Scientist: The target is a bacterial protein containing a HicB-like antitoxin domain, and the binder is a nanobody.

The target sequence, possibly a single domain, is: MLLNAVIEKDEFGYFACVPALQGCVSQGNSYEEALENIKEAIGLYLESLGAEELAHLANKNAVIVPIEVALNA

The starting nanobody is: QVQLVESGGGLVQAGGSLRLSCAASGFTFSRYLLGWYRQAPGKQRELVAAIRPSGIANYADFVEGRFTISRGNAKNTVYLQMNSLSVEDTAVYYCATLGGPRYSSGSSYWGQGTQVTVSS

Where do they meet?

Colleague: The structures and outcomes here are all computed predictions, not measurements. The site centres on a target strand carrying V25, S26 and Q27, with F12, F15 and the acidic E8 and D10 nearby. Helical residues, including E36 and E40, add more negative charge. Numbering is sequential along each chain and follows no antibody scheme.

Scientist: Each variant builds on the best so far, our working design. How would R52K, in CDR2, change engagement with the target?

Colleague: It weakens predicted engagement, so R52 stays. The arginine forms salt bridges with target E8 and D10 and rests against F15. The lysine variant cannot be placed reliably. Lysine keeps the charge, so this design may depend on arginine's broader tip.

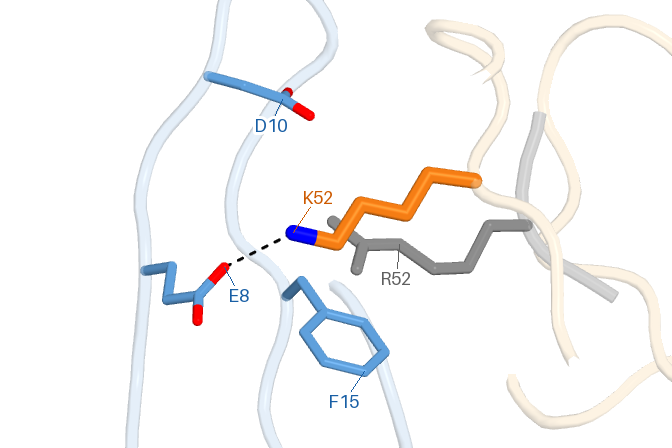
R52K beside target E8, D10 and F15, with the old side chain gray, the new one orange and target residues blue. In every panel, a dashed line is a polar contact in that particular model; the text counts only contacts that most of the models share.

Scientist: What do L33V, L98I and G100Y together do to affinity?

Colleague: They reduce predicted affinity and are dropped. L33, in CDR1, lies against target F15 and V25 through Q27, while CDR3's L98 and G100 pair with the target backbone at Q27. No dependable arrangement emerges for the variant. That pairing may be disturbed, but no single change can be blamed.

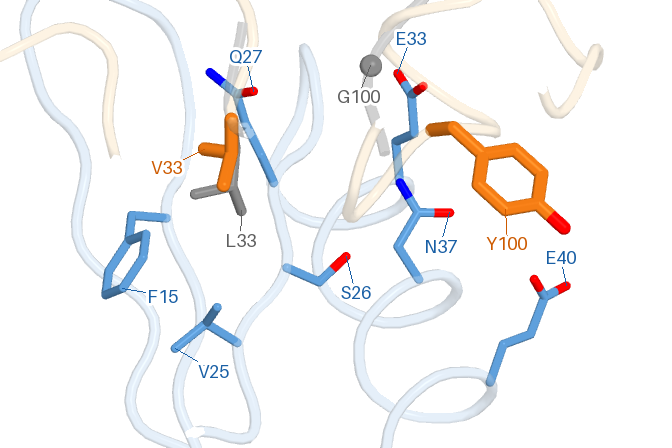
G100Y and L33V overlaid on the earlier pose, near target F15, V25, Q27, E33, N37 and E40.

Scientist: What does L33N alone do to binding?

Colleague: It weakens modelled binding, so leucine stays. The variant's position on the target is uncertain. Asparagine is similar in size but polar, probably a poor partner for the nonpolar target F15 and V25.

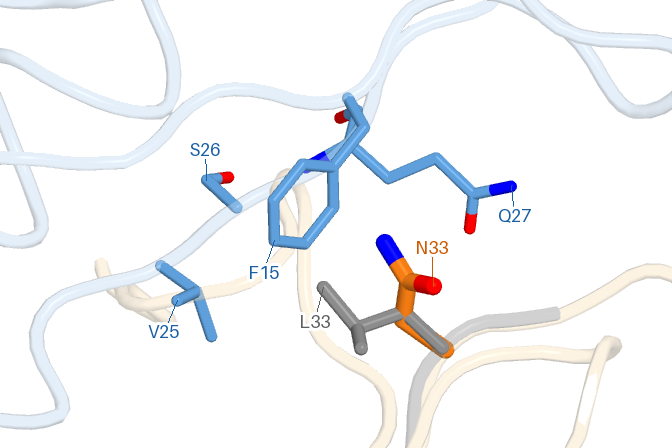
L33N overlaid on the earlier pose, with target F15, V25, S26 and Q27.

Scientist: How would N58Y, in CDR2, alter engagement?

Colleague: It strengthens predicted engagement and joins the working design. Asparagine touches target V25, whereas tyrosine reaches both V25 and F15, plausibly burying more nonpolar surface under its ring. Elsewhere, binder W110 gains contact with target L44.

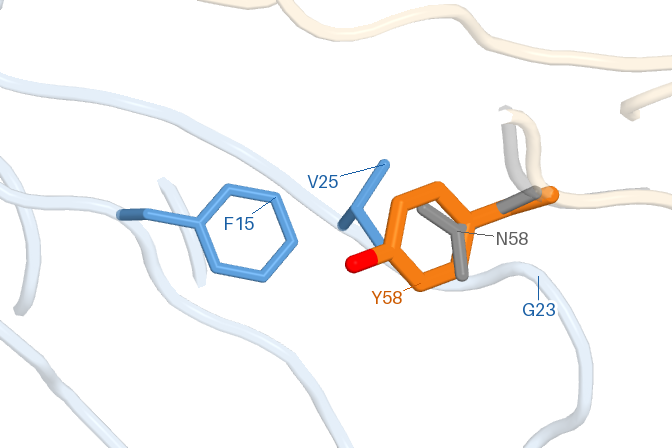
N58Y with target F15, G23 and V25.

Scientist: What does S54A do to affinity?

Colleague: It leaves predicted affinity about the same and is not kept. Serine and alanine both only graze target F12, so this CDR2 hydroxyl seems to contribute little.

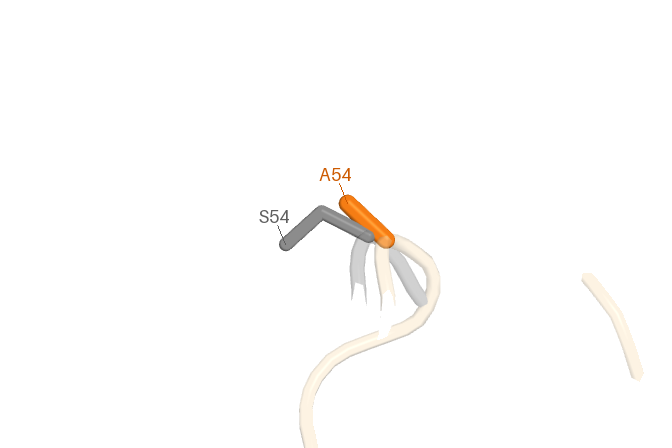
S54A, with no target residue near enough to draw.

Scientist: What does S105G do to binding?

Colleague: Nothing notable; computed binding holds steady, and serine stays. Neither residue makes a lasting target contact from this part of CDR3.

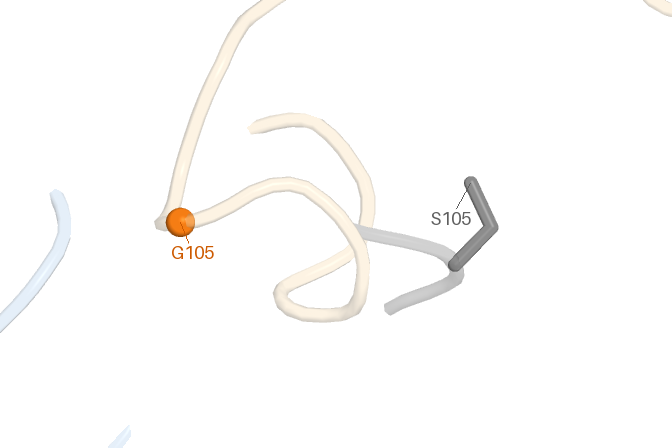
S105G, with the old binder overlaid on the new pose and no target residue near enough to draw.

Scientist: How would Y32I, P53W and Y103S change engagement?

Colleague: They greatly weaken predicted engagement, and none is kept. In the working design, Y32 brushes target Q27 and P53 sits against target F12. Y103, which initially touched target E40, now has no stable contact. The variant has no trustworthy placement. Swapping a compact proline for bulky tryptophan might distort CDR2, but that change is not isolated.

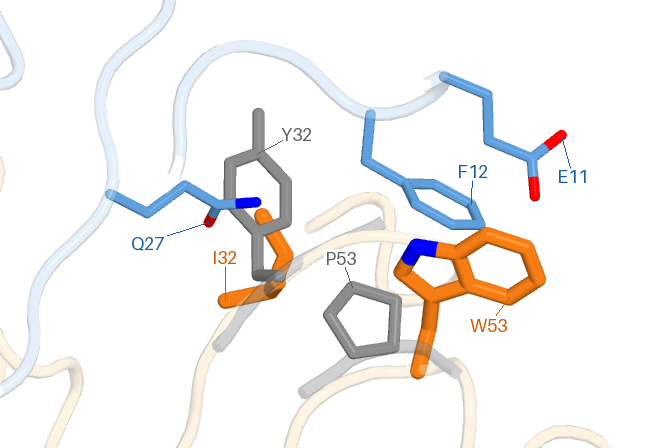
P53W and Y32I overlaid on the earlier pose, near target E11, F12 and Q27.

Scientist: What happens to affinity with S30G, R31G and Y59V?

Colleague: Predicted affinity falls sharply, so they are discarded. S30 skims target F12, while R31 leans on that ring and makes a backbone hydrogen bond to target Q27. Y59 makes one to target Q22. The new contacts cannot be read with confidence. Adjacent glycines could loosen CDR1, though the valine may matter too.

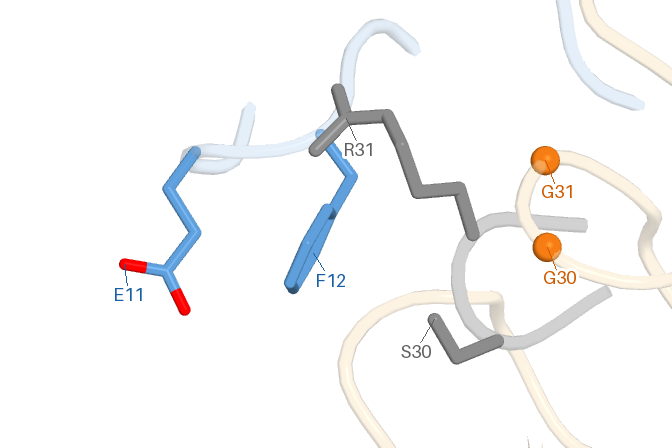
R31G and S30G with target E11 and F12.

Scientist: What does Y58Q do to binding?

Colleague: It greatly weakens modelled binding, so Y58 stays. Tyrosine covers target F15 and V25, and with glutamine no convincing complex forms. Both asparagine and glutamine fare worse here, suggesting that this patch prefers an aromatic ring to a polar amide.

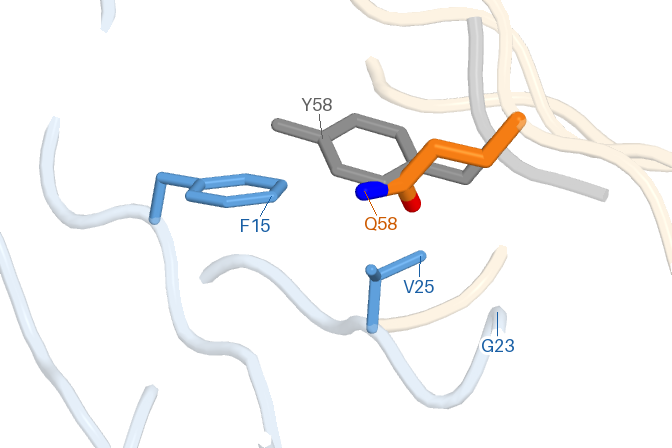
Y58Q with target F15, G23 and V25.

Scientist: How would P101L, in CDR3, affect engagement?

Colleague: It strengthens predicted engagement and is carried forward. Proline has no persistent contact in the working design, and leucine only brushes target N29. However, the binder's neighbouring G100 gains a backbone hydrogen bond to N29. Removing proline's constraint may let the loop settle more favorably.

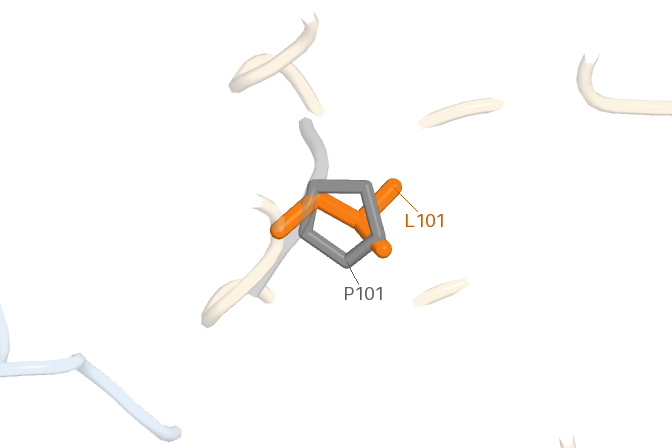
P101L, with no target residue near enough to draw.

Scientist: What do S30Y, P53W and L98N do to affinity?

Colleague: They reduce expected affinity substantially and are dropped. S30 and P53 sit by target F12, L98 pairs with the backbone of target Q27, and the variant cannot be positioned reliably. P53W recurs in a much poorer variant, which makes it suspect, but again it has company.

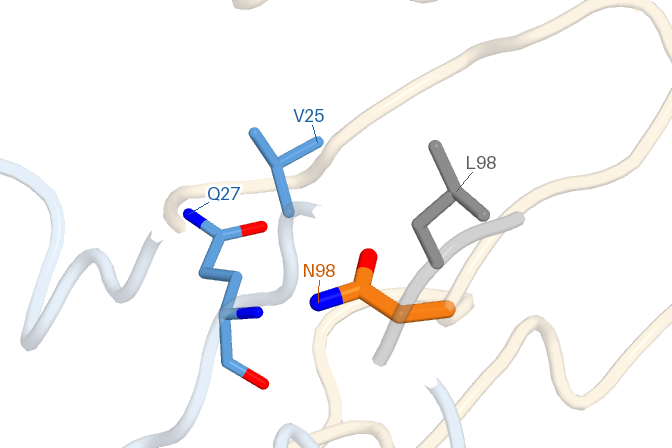
L98N overlaid on the earlier pose, with target V25 and Q27.

Scientist: What does L33Y do to binding?

Colleague: It severely weakens predicted binding, so L33 remains. Leucine nestles against target F15 and the central strand, while the tyrosine variant finds no clear placement. Given the asparagine result, this position probably needs both nonpolar character and moderate size.

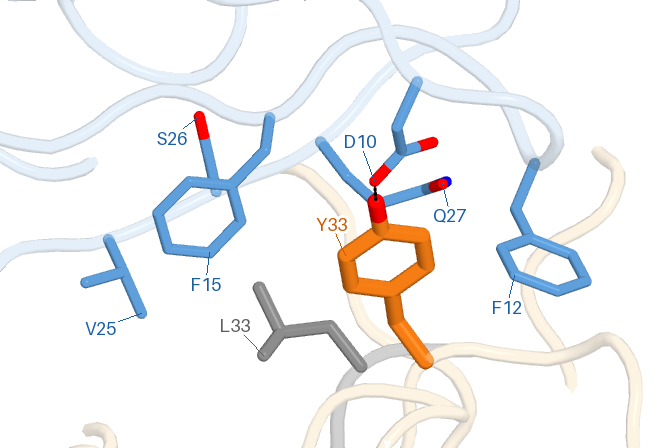
L33Y with target D10, F12, F15, V25, S26 and Q27.

Scientist: How would L34M, S54A and Y103R change engagement?

Colleague: They strengthen computed engagement, and all three enter the working design. Positions 34 and 54 make no lasting target contact before or after. Nor does Y103, but arginine there forms a salt bridge with target E36, and binder S107 gains a backbone hydrogen bond to target E40. Positive charge beside an acidic helix is an appealing explanation, although no variant tests it alone.

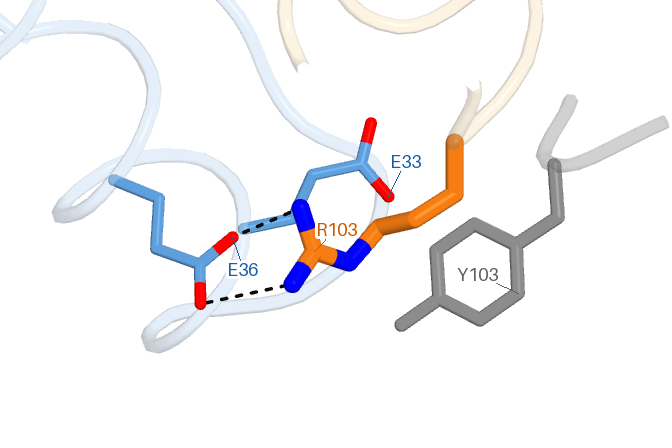
Y103R with target E33 and E36.

Scientist: On this working design, what does R52K do to affinity?

Colleague: It leaves predicted affinity essentially alone, and arginine is retained. Lysine still rests on target F15 but loses the salt bridges to E8 and D10. The same change hurt the starting design, so perhaps the contacts gained since then make those bridges less necessary.

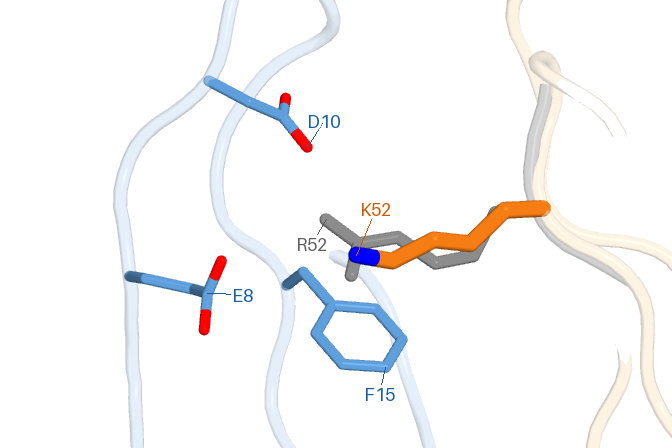
R52K with target E8, D10 and F15.

Scientist: What do R31W, Y59L and G99L do to binding?

Colleague: They greatly weaken modelled binding and are set aside. W31 preserves the contacts with target F12 and Q27 but loses arginine's hydrogen bond to the backbone of target E11. L59 loses the bond to target Q22. G99 lightly touches target Q27 and N37, whereas L99 holds no contact. Binder G100 also loses its bonds to target Q27 and N29, and S107 its backbone bond to target E40, which suggests that CDR3 is displaced.

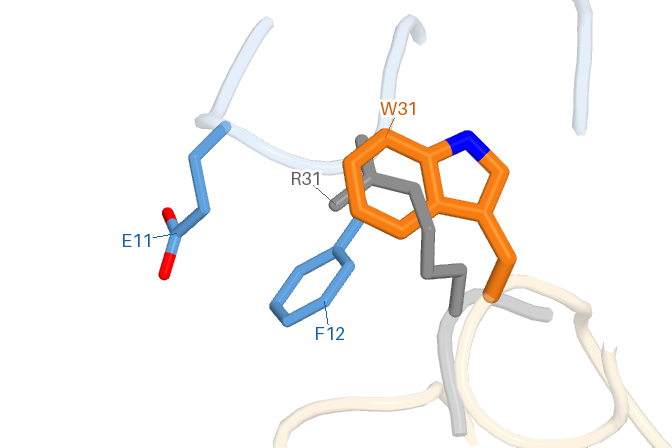
R31W with target E11 and F12.

Scientist: How would L33I, Y59H and G99Q alter engagement?

Colleague: Predicted engagement is far weaker, so none is adopted. I33 and H59 preserve their predecessors' contacts. Q99 even adds a hydrogen bond to target E33, as binder D61 does to target Q22. But L98 and G100 lose their backbone pairing with target Q27, and R31 loses its bond to target E11. The new contacts apparently cannot make up for those losses.

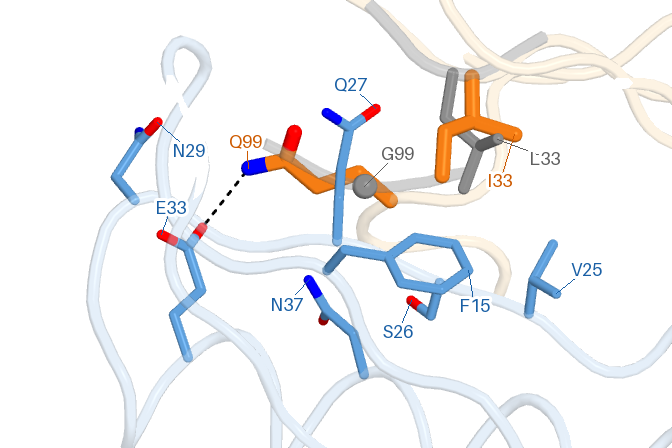
L33I and G99Q with target F15, V25, Q27, N29, E33 and N37.

Scientist: What does G99T alone do to affinity?

Colleague: It reduces predicted affinity, so glycine stays. Threonine makes fuller contact with target Q27, yet the backbone hydrogen bonds from binder G100 to target N29 and from binder S107 to target E40 disappear. Every variant with a side chain at 99 loses CDR3 backbone bonds, so glycine's small size or flexibility probably lets the loop fit.

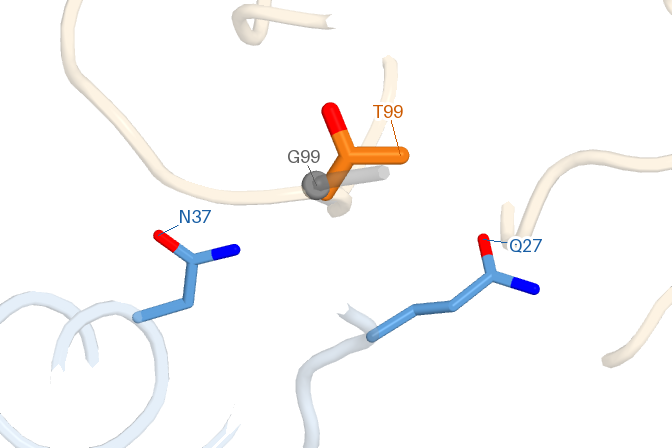
G99T with target Q27 and N37.

Scientist: Which design comes out best overall?

Colleague: The one carrying L34M, S54A, N58Y, P101L and Y103R. It is predicted to bind far better than the starting design, with moderate confidence in the modelled interface.

Its sequence is: QVQLVESGGGLVQAGGSLRLSCAASGFTFSRYLMGWYRQAPGKQRELVAAIRPAGIAYYADFVEGRFTISRGNAKNTVYLQMNSLSVEDTAVYYCATLGGLRRSSGSSYWGQGTQVTVSS

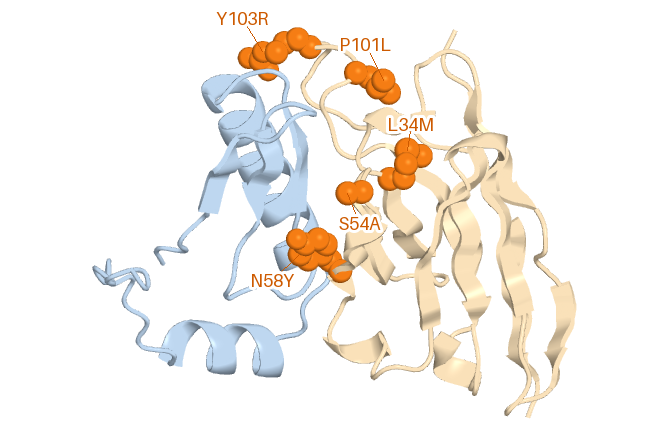
The final complex, with the target pale blue, the binder pale orange and side chains that differ from the start as orange spheres.

Scientist: What does this target want from a binder?

Colleague: The predictions favor nonpolar cover for target F15 and V25, with leucine at binder position 33 and an aromatic tyrosine at 58. They also favor a CDR3 whose backbone pairs with target Q27 through L98 and G100, with glycine between them and leucine in place of proline at 101.

Around that core, the favored design meets the acidic surface with arginines: R31 at the backbone of target E11, R52 at target E8 and D10, and R103 at target E36. Lysine at 52 is tolerated only in the improved design, and the benefit of R103 is inferred from a combined change. Binder P53 lies against target F12, Y59 and S107 bond to target Q22 and E40, and the framework's Y37, Q44 and L47 touch target L44, E47 and G23.

The predictions argue against a polar or oversized residue at 33, an amide at 58 and a side chain at 99. Less certainly, they disfavor tryptophan at 53 and paired glycines at 30 and 31. In these models, an extra side-chain contact is a poor trade when it costs CDR3 its backbone hydrogen bonds.